An arginine projected from a helix on the target, a DUF2384 domain-containing protein from Lysobacter, and offered a binder both a positive charge and a long aliphatic stem. Beside it lay a hydrophobic patch built around two phenylalanines. The binder was a helical miniprotein of 77 residues. All structures here were modeled rather than measured, so every effect on binding is a prediction.

Target sequence: MGDRSEMHVLDGRASAHELTHSTLRASRTLDLDGQLLQFILATDAGVVDQLLGHRSMLDPESMQGLRALRLVRLHRALGDVFGSAERVQRFLDTALPELGDTPRRLLGTPDGLERVLAVVERDVRDSLDPRFHGALHPPSSAD

Starting binder sequence: SEEEEREERVEKLVEAGVEEARMLMREVGGESEEERERVLREFKRAFRLLLRVFGVESDEEEFEELVRLAVRIARAR

Here is the predicted structure of the unmutated complex.
Amino acid sequence: MGDRSEMHVLDGRASAHELTHSTLRASRTLDLDGQLLQFILATDAGVVDQLLGHRSMLDPESMQGLRALRLVRLHRALGDVFGSAERVQRFLDTALPELGDTPRRLLGTPDGLERVLAVVERDVRDSLDPRFHGALHPPSSAD
Amino acid sequence: SEEEEREERVEKLVEAGVEEARMLMREVGGESEEERERVLREFKRAFRLLLRVFGVESDEEEFEELVRLAVRIARAR
Repeated sequence: MGDRSEMHVLDGRASAHELTHSTLRASRTLDLDGQLLQFILATDAGVVDQLLGHRSMLDPESMQGLRALRLVRLHRALGDVFGSAERVQRFLDTALPELGDTPRRLLGTPDGLERVLAVVERDVRDSLDPRFHGALHPPSSAD
Repeated sequence: SEEEEREERVEKLVEAGVEEARMLMREVGGESEEERERVLREFKRAFRLLLRVFGVESDEEEFEELVRLAVRIARAR
């Protein structure tokens, strides 16, 4: 159910409905409050209230939509690493010396979402090292 | 000093690892060989991310030692 809409979002094929659904699901799983959503989406309380109340949708081509995509990517990456909402939320509330704060607080800063996402997505990629599994999946030479 | 700072990061990393292991053990809920292997596998996946975000560079020998330590402490209830 959620993986169909999320797959479309991650593939860049999401409708406004699919993006909105995936974003609200990510918000619930990560336990984000409305103020933090305002910062993450770079928008105001009125827009967030309408989204939470199912009275509007995110436009995938808007700045809010592009930011929402990053949140959905973070949700997927954390789920891949931790596997449950409780463990994801614990990670978000752990002070990280390399980042200088908890991930939850960083999400409320201008570059924080991208910083947290980069750290987590790089780890997911490294954890699936093809040499360890014997499979040959070379990294893209365009990296 | 750099070594004192690293030791502090390792200590905090292990504390985070203990909590992660305890949550995994609670979620899996049993002590069968299959369940123990699942806990260890999922713990190592999460612990590699934790190791990086705590700024602890380690070789595989140290990684395995830290894993054993965190899991042992988590089980010591």

The arginine was the target's R87. From the binder's first helix, E20 and E27 formed salt bridges with it, while M23 and L24 lay against it. The second helix placed A46, L49 and L50 on the patch around the target's F82 and F91, then V53 and F54 along the target's loop from T94 to E98. Each round mutated the binder and compared the variant with the best design so far.

The first round introduced K12R in the first helix and was predicted to be neutral. Neither lysine nor arginine kept a steady contact with the target, so the exchange preserved a positive charge without adding an interaction.

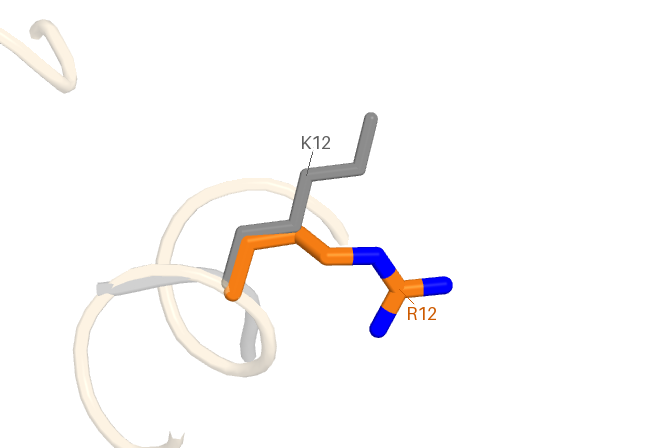
K12R is shown with no target residue near enough to draw; in the close-ups, the old side chain is gray, the new one orange and the target blue. Dashes in these pictures mark polar contacts in a single prediction; only those that persist from model to model count as bonds in the text.

The second round, A46I in the second helix, was strongly disfavored by the calculation. The alanine's methyl group had rested on the target's F82, and with isoleucine no reliable complex emerged. The helix probably passed too close to that ring to admit a larger, branched side chain, however hydrophobic.

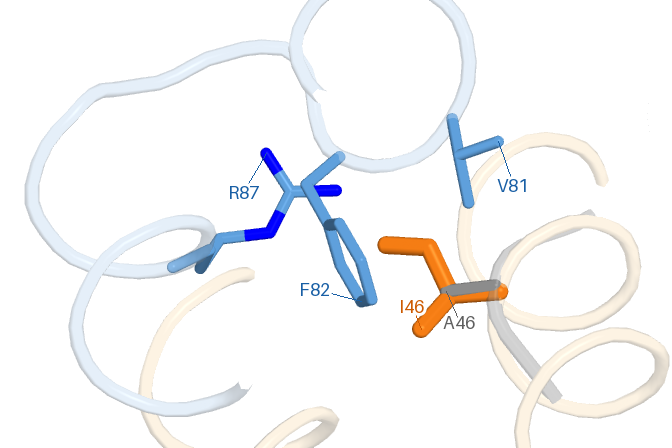
A46I is overlaid on the earlier pose beside the target's V81, F82 and R87.

R38A, earlier in the same helix, underperformed in silico. Neither residue touched the target consistently, so the contacts did not explain the loss. An effect on the binder's own fold or overall charge was possible.

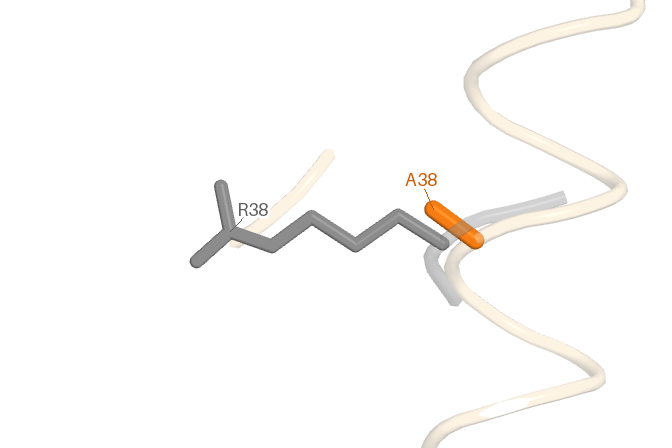
R38A is shown with no target residue close enough to appear.

The next round combined E20D and V53Y and was predicted to be highly deleterious. The binder's E20 had lain against the target's F82 and R87 and paired with the latter's charge. Its V53 had touched the target's L96 and made a backbone hydrogen bond to E98. The variant had no dependable placement. Aspartate may have been too short, or tyrosine too large for the loop, but the two effects could not be separated.

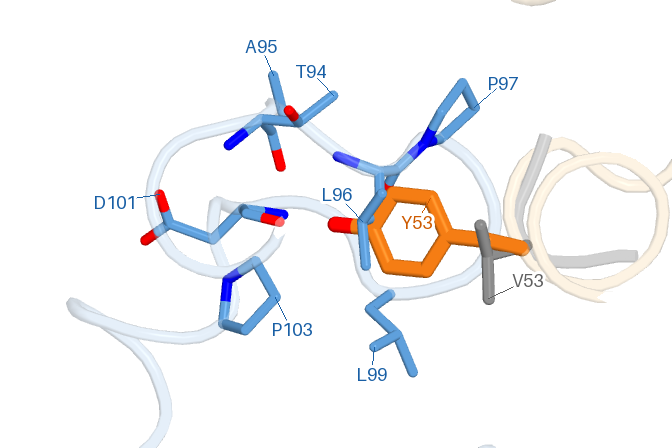
V53Y is superimposed on the earlier pose near the target's T94, L96 and P97.

R45K, in the second helix, made no appreciable difference to the prediction. Lysine kept the arginine's hydrogen bond to the backbone of the target's D80 but gave up its contact with V81. A slimmer, flexible cation apparently served just as well.

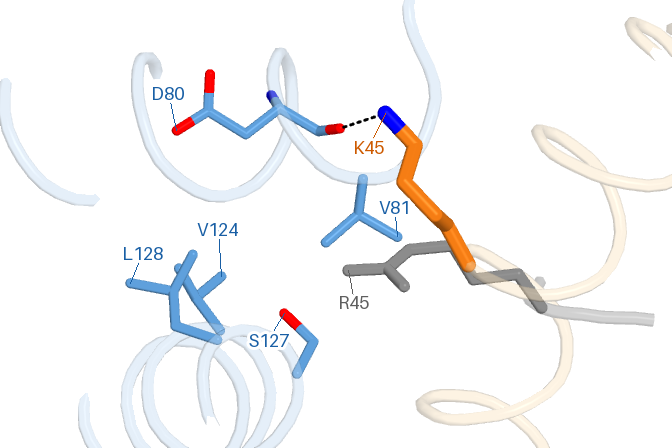
R45K is drawn with the target's D80, V81 and S127.

With L24I in the first helix, the variant outperformed the starting design in silico and became the best design so far. Isoleucine leaned on the target's R87, as leucine had. Branching nearer the backbone may have suited the arginine's stem better, although the contacts themselves revealed no cause.

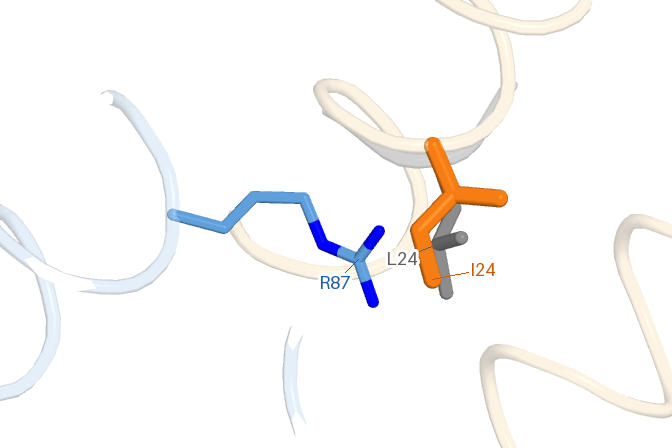
L24I appears next to the target's R87.

The following round tested R45F, which the calculation disfavored heavily. Phenylalanine could not donate the side-chain hydrogen bond that arginine had made to the backbone of the target's D80, and the binder found no convincing position. Since lysine had been tolerated, a rigid, uncharged ring seemed a poor match for a site near the target's acidic D80 and D123.

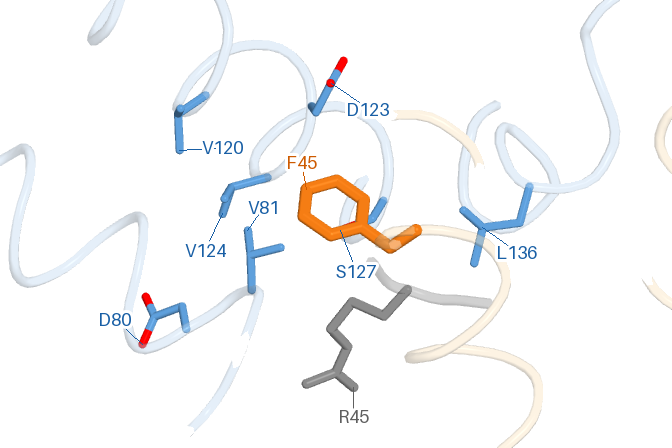
R45F is shown among the target's D80, V81, D123 and S127.

R45K and L50Y together were predicted to be beneficial, and both were carried forward alongside L24I. Leucine at binder position 50 had touched only the target's F91, whereas tyrosine reached F82, F91 and T94. K45 now merely grazed the target's D80, V81 and D123. Elsewhere, the binder's E57 met the target's H137, while the salt bridges from binder R26 to target E86 and from binder E42 to target R87 disappeared.

Because R45K alone had been neutral in the starting design, tyrosine was the likelier source of the gain, though it was never tested alone. Its broad ring plausibly covered the aromatic patch more fully than leucine could.

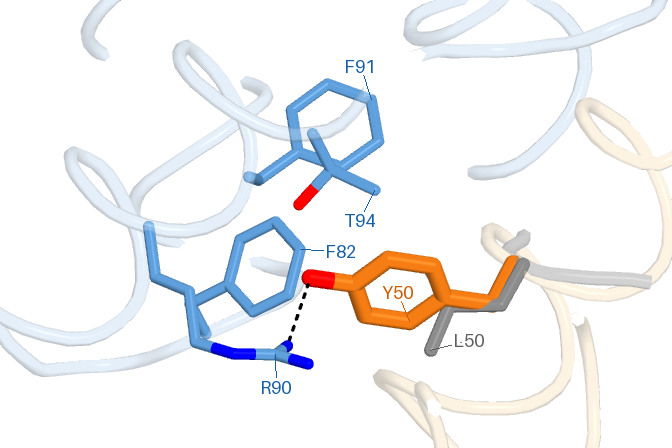
L50Y is drawn with the target's F82, R90, F91 and T94.

The pair E20Q and M23L underperformed by a wide margin in silico. The binder's E20 had supplied a negative charge to the target's R87, and M23 had stretched across the target's E86, R87 and R90. No trustworthy complex remained. Glutamine removed the charge and leucine replaced a flexible chain with a shorter, branched one; this round could not tell which mattered.

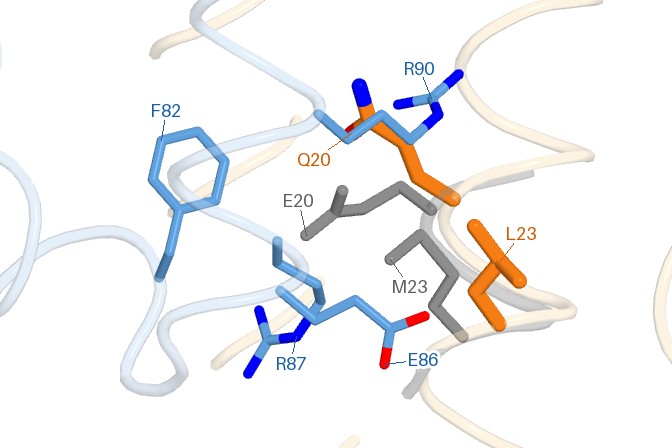
E20Q and M23L are laid onto the earlier pose with the target's F82, E86, R87 and R90.

Another round brought R52L and V53P into the second helix, and the predicted effect was severely deleterious. Despite the like charge of the target's R122 nearby, the binder's R52 had formed salt bridges with D123 and D126 and rested on V119. Its V53 had contacted the target's F91 and L96 and bonded to the E98 backbone. The variant could not be placed with confidence. Leucine could form no salt bridge, and proline, which lacks an amide hydrogen, may have distorted the end of the helix. Either could have been responsible.

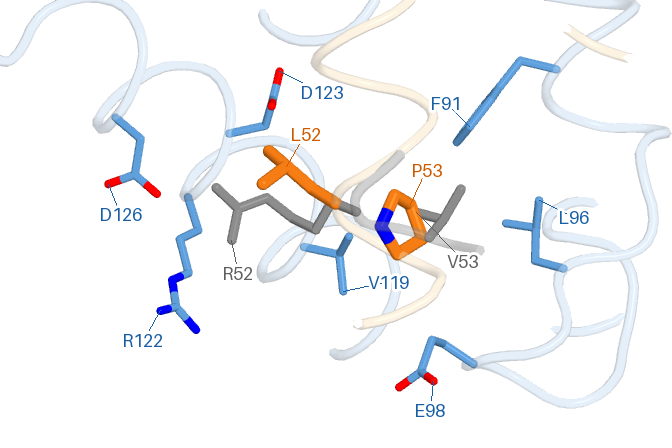
R52L and V53P are overlaid on the earlier pose near the target's F91, L96, E98, D123 and D126.

A46I was tried again, now alongside I24, K45 and Y50, and the calculation was once more strongly against it. Alanine had still been resting on the target's F82, and isoleucine again left the complex uncertain. The repetition supported the inference that space here was tight.

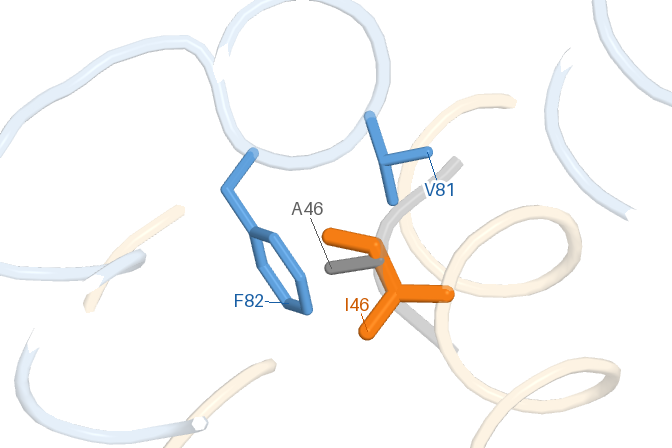
A46I is set on the earlier pose beside the target's V81 and F82.

K45L with L49I was disfavored by the calculation, although the binder still had a defined position. L45 contacted the target's L128 in place of the lysine's faint contacts. I49 retained the target's V81, F82, F91 and D123 but lost V120. The binder's R26 and E42 regained their salt bridges, while its R52 lost the target's D126 and its E57 lost H137. Poorer filling of the hydrophobic patch was one possible cause and the missing charge at position 45 another.

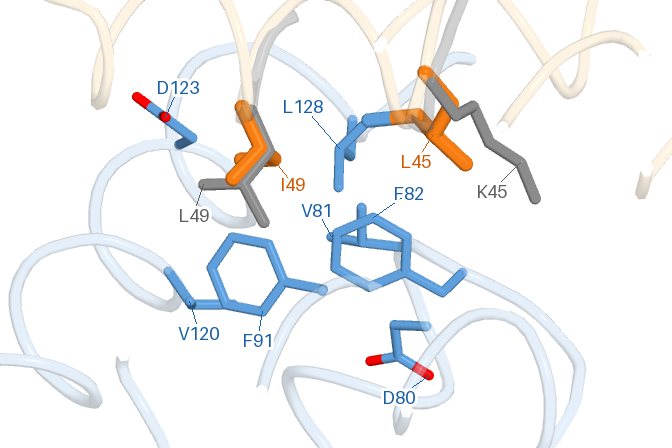
L49I and K45L are shown with the target's V81, F82, F91, V120 and L128.

A return to K12R left the prediction essentially unchanged, and the mutation was not kept. Lysine had no persistent partner, and arginine only brushed the target's P97, apparently too lightly to matter.

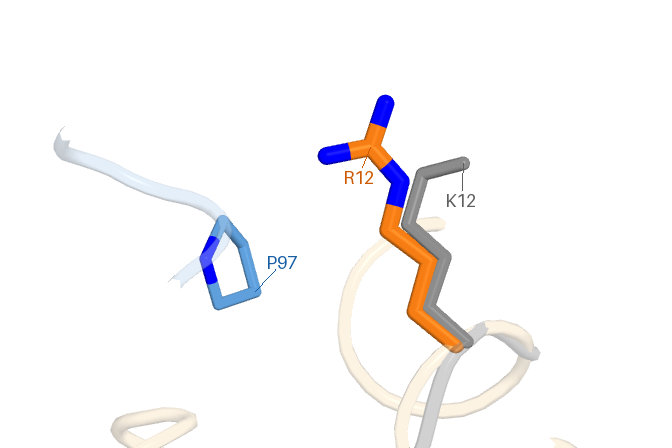
K12R is drawn near the target's P97.

E20Q on its own was predicted to be strongly deleterious. Glutamate had contacted the target's F82 and formed a salt bridge with R87; with glutamine, the model settled on no reliable arrangement. The two side chains are nearly the same size, which pointed to the charge as the important feature. This mutation was enough to account for the earlier result with M23L, leaving the effect of that leucine unknown.

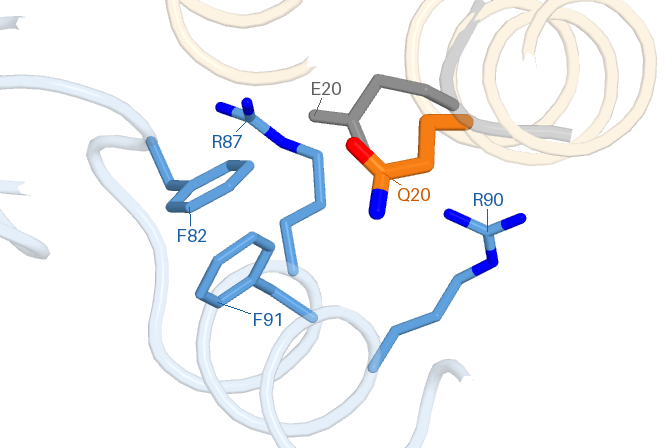
E20Q is superimposed on the earlier pose with the target's F82, R87, R90 and F91.

F54V and F63K, made together, greatly underperformed in silico. The binder's F54 had covered the target's T94, L96 and P97, whereas F63, in the third helix, had only skimmed the target's G134. The variant lacked a credible bound position. Valine probably covered less of the loop, but a lysine in place of F63 might also have unsettled the binder's own core.

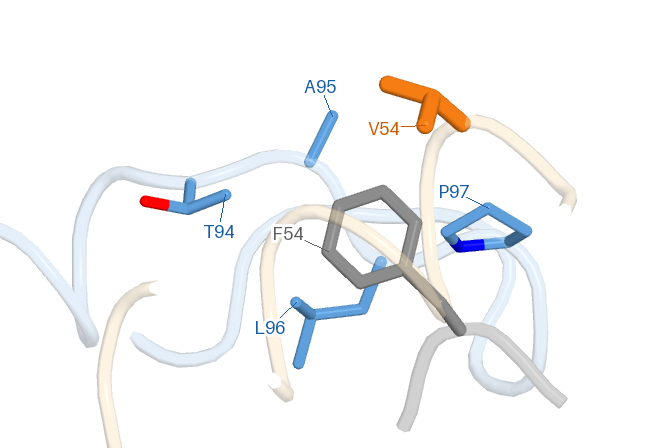
F54V is laid onto the earlier pose against the target's T94, A95, L96 and P97.

The calculation also weighed heavily against K45W with F54M. K45 had made only glancing contacts and F54 had lain along the target's loop, and again the complex became uncertain. Tryptophan recalled the poorly tolerated phenylalanine at position 45, while methionine removed a flat ring that may have suited the target's P97. Neither mutation was isolated.

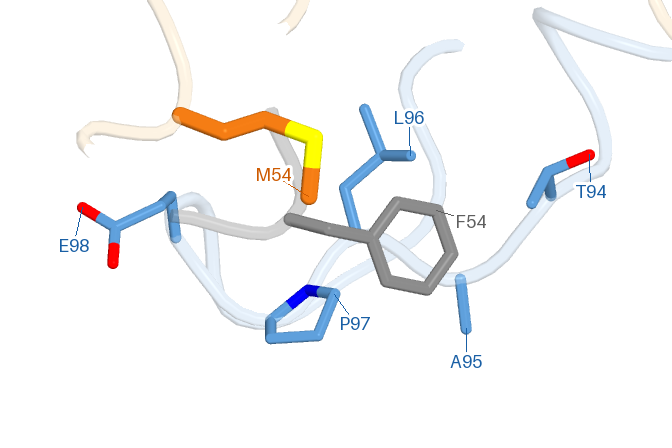
F54M is overlaid on the earlier pose beside the target's loop from T94 to E98.

The best design overall carried L24I, R45K and L50Y. It far outperformed the starting design in silico, and its interface was modeled with confidence.

Final binder sequence: SEEEEREERVEKLVEAGVEEARMIMREVGGESEEERERVLREFKKAFRLYLRVFGVESDEEEFEELVRLAVRIARAR

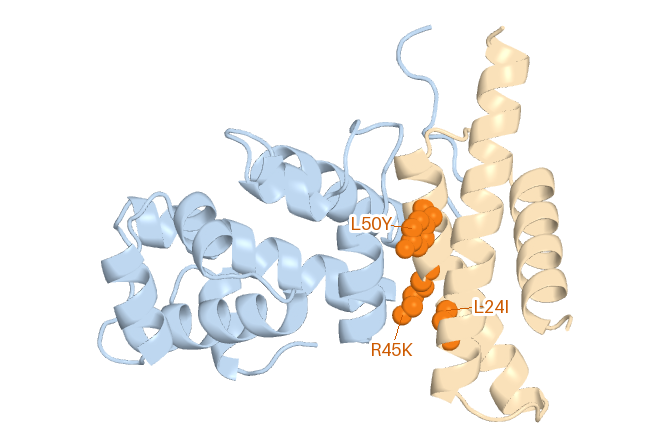
The final complex is shown with the target pale blue, the binder pale orange and the side chains that differ from the start as orange spheres.

For this target, the predictions favored a binder that met R87 with negative charge and nonpolar contact together. That meant glutamate rather than glutamine at binder position 20 and isoleucine at 24, with M23 and E27 completing the surroundings. Over the target's F82 and F91, they favored a small alanine at 46 and a broad tyrosine at 50, with leucine at 49 reaching toward V120.

The favored design also kept the binder's R52 opposite the target's D123 and D126, and V53 and F54 against the loop, although these positions were changed only in pairs and their individual importance remained uncertain. Position 45 accepted arginine or lysine, as did position 12. The changes to avoid, by these predictions, were neutralizing E20, putting a bulky branched residue at 46, placing an aromatic ring at 45 and trimming R38 to alanine, even though it made no steady contact with the target.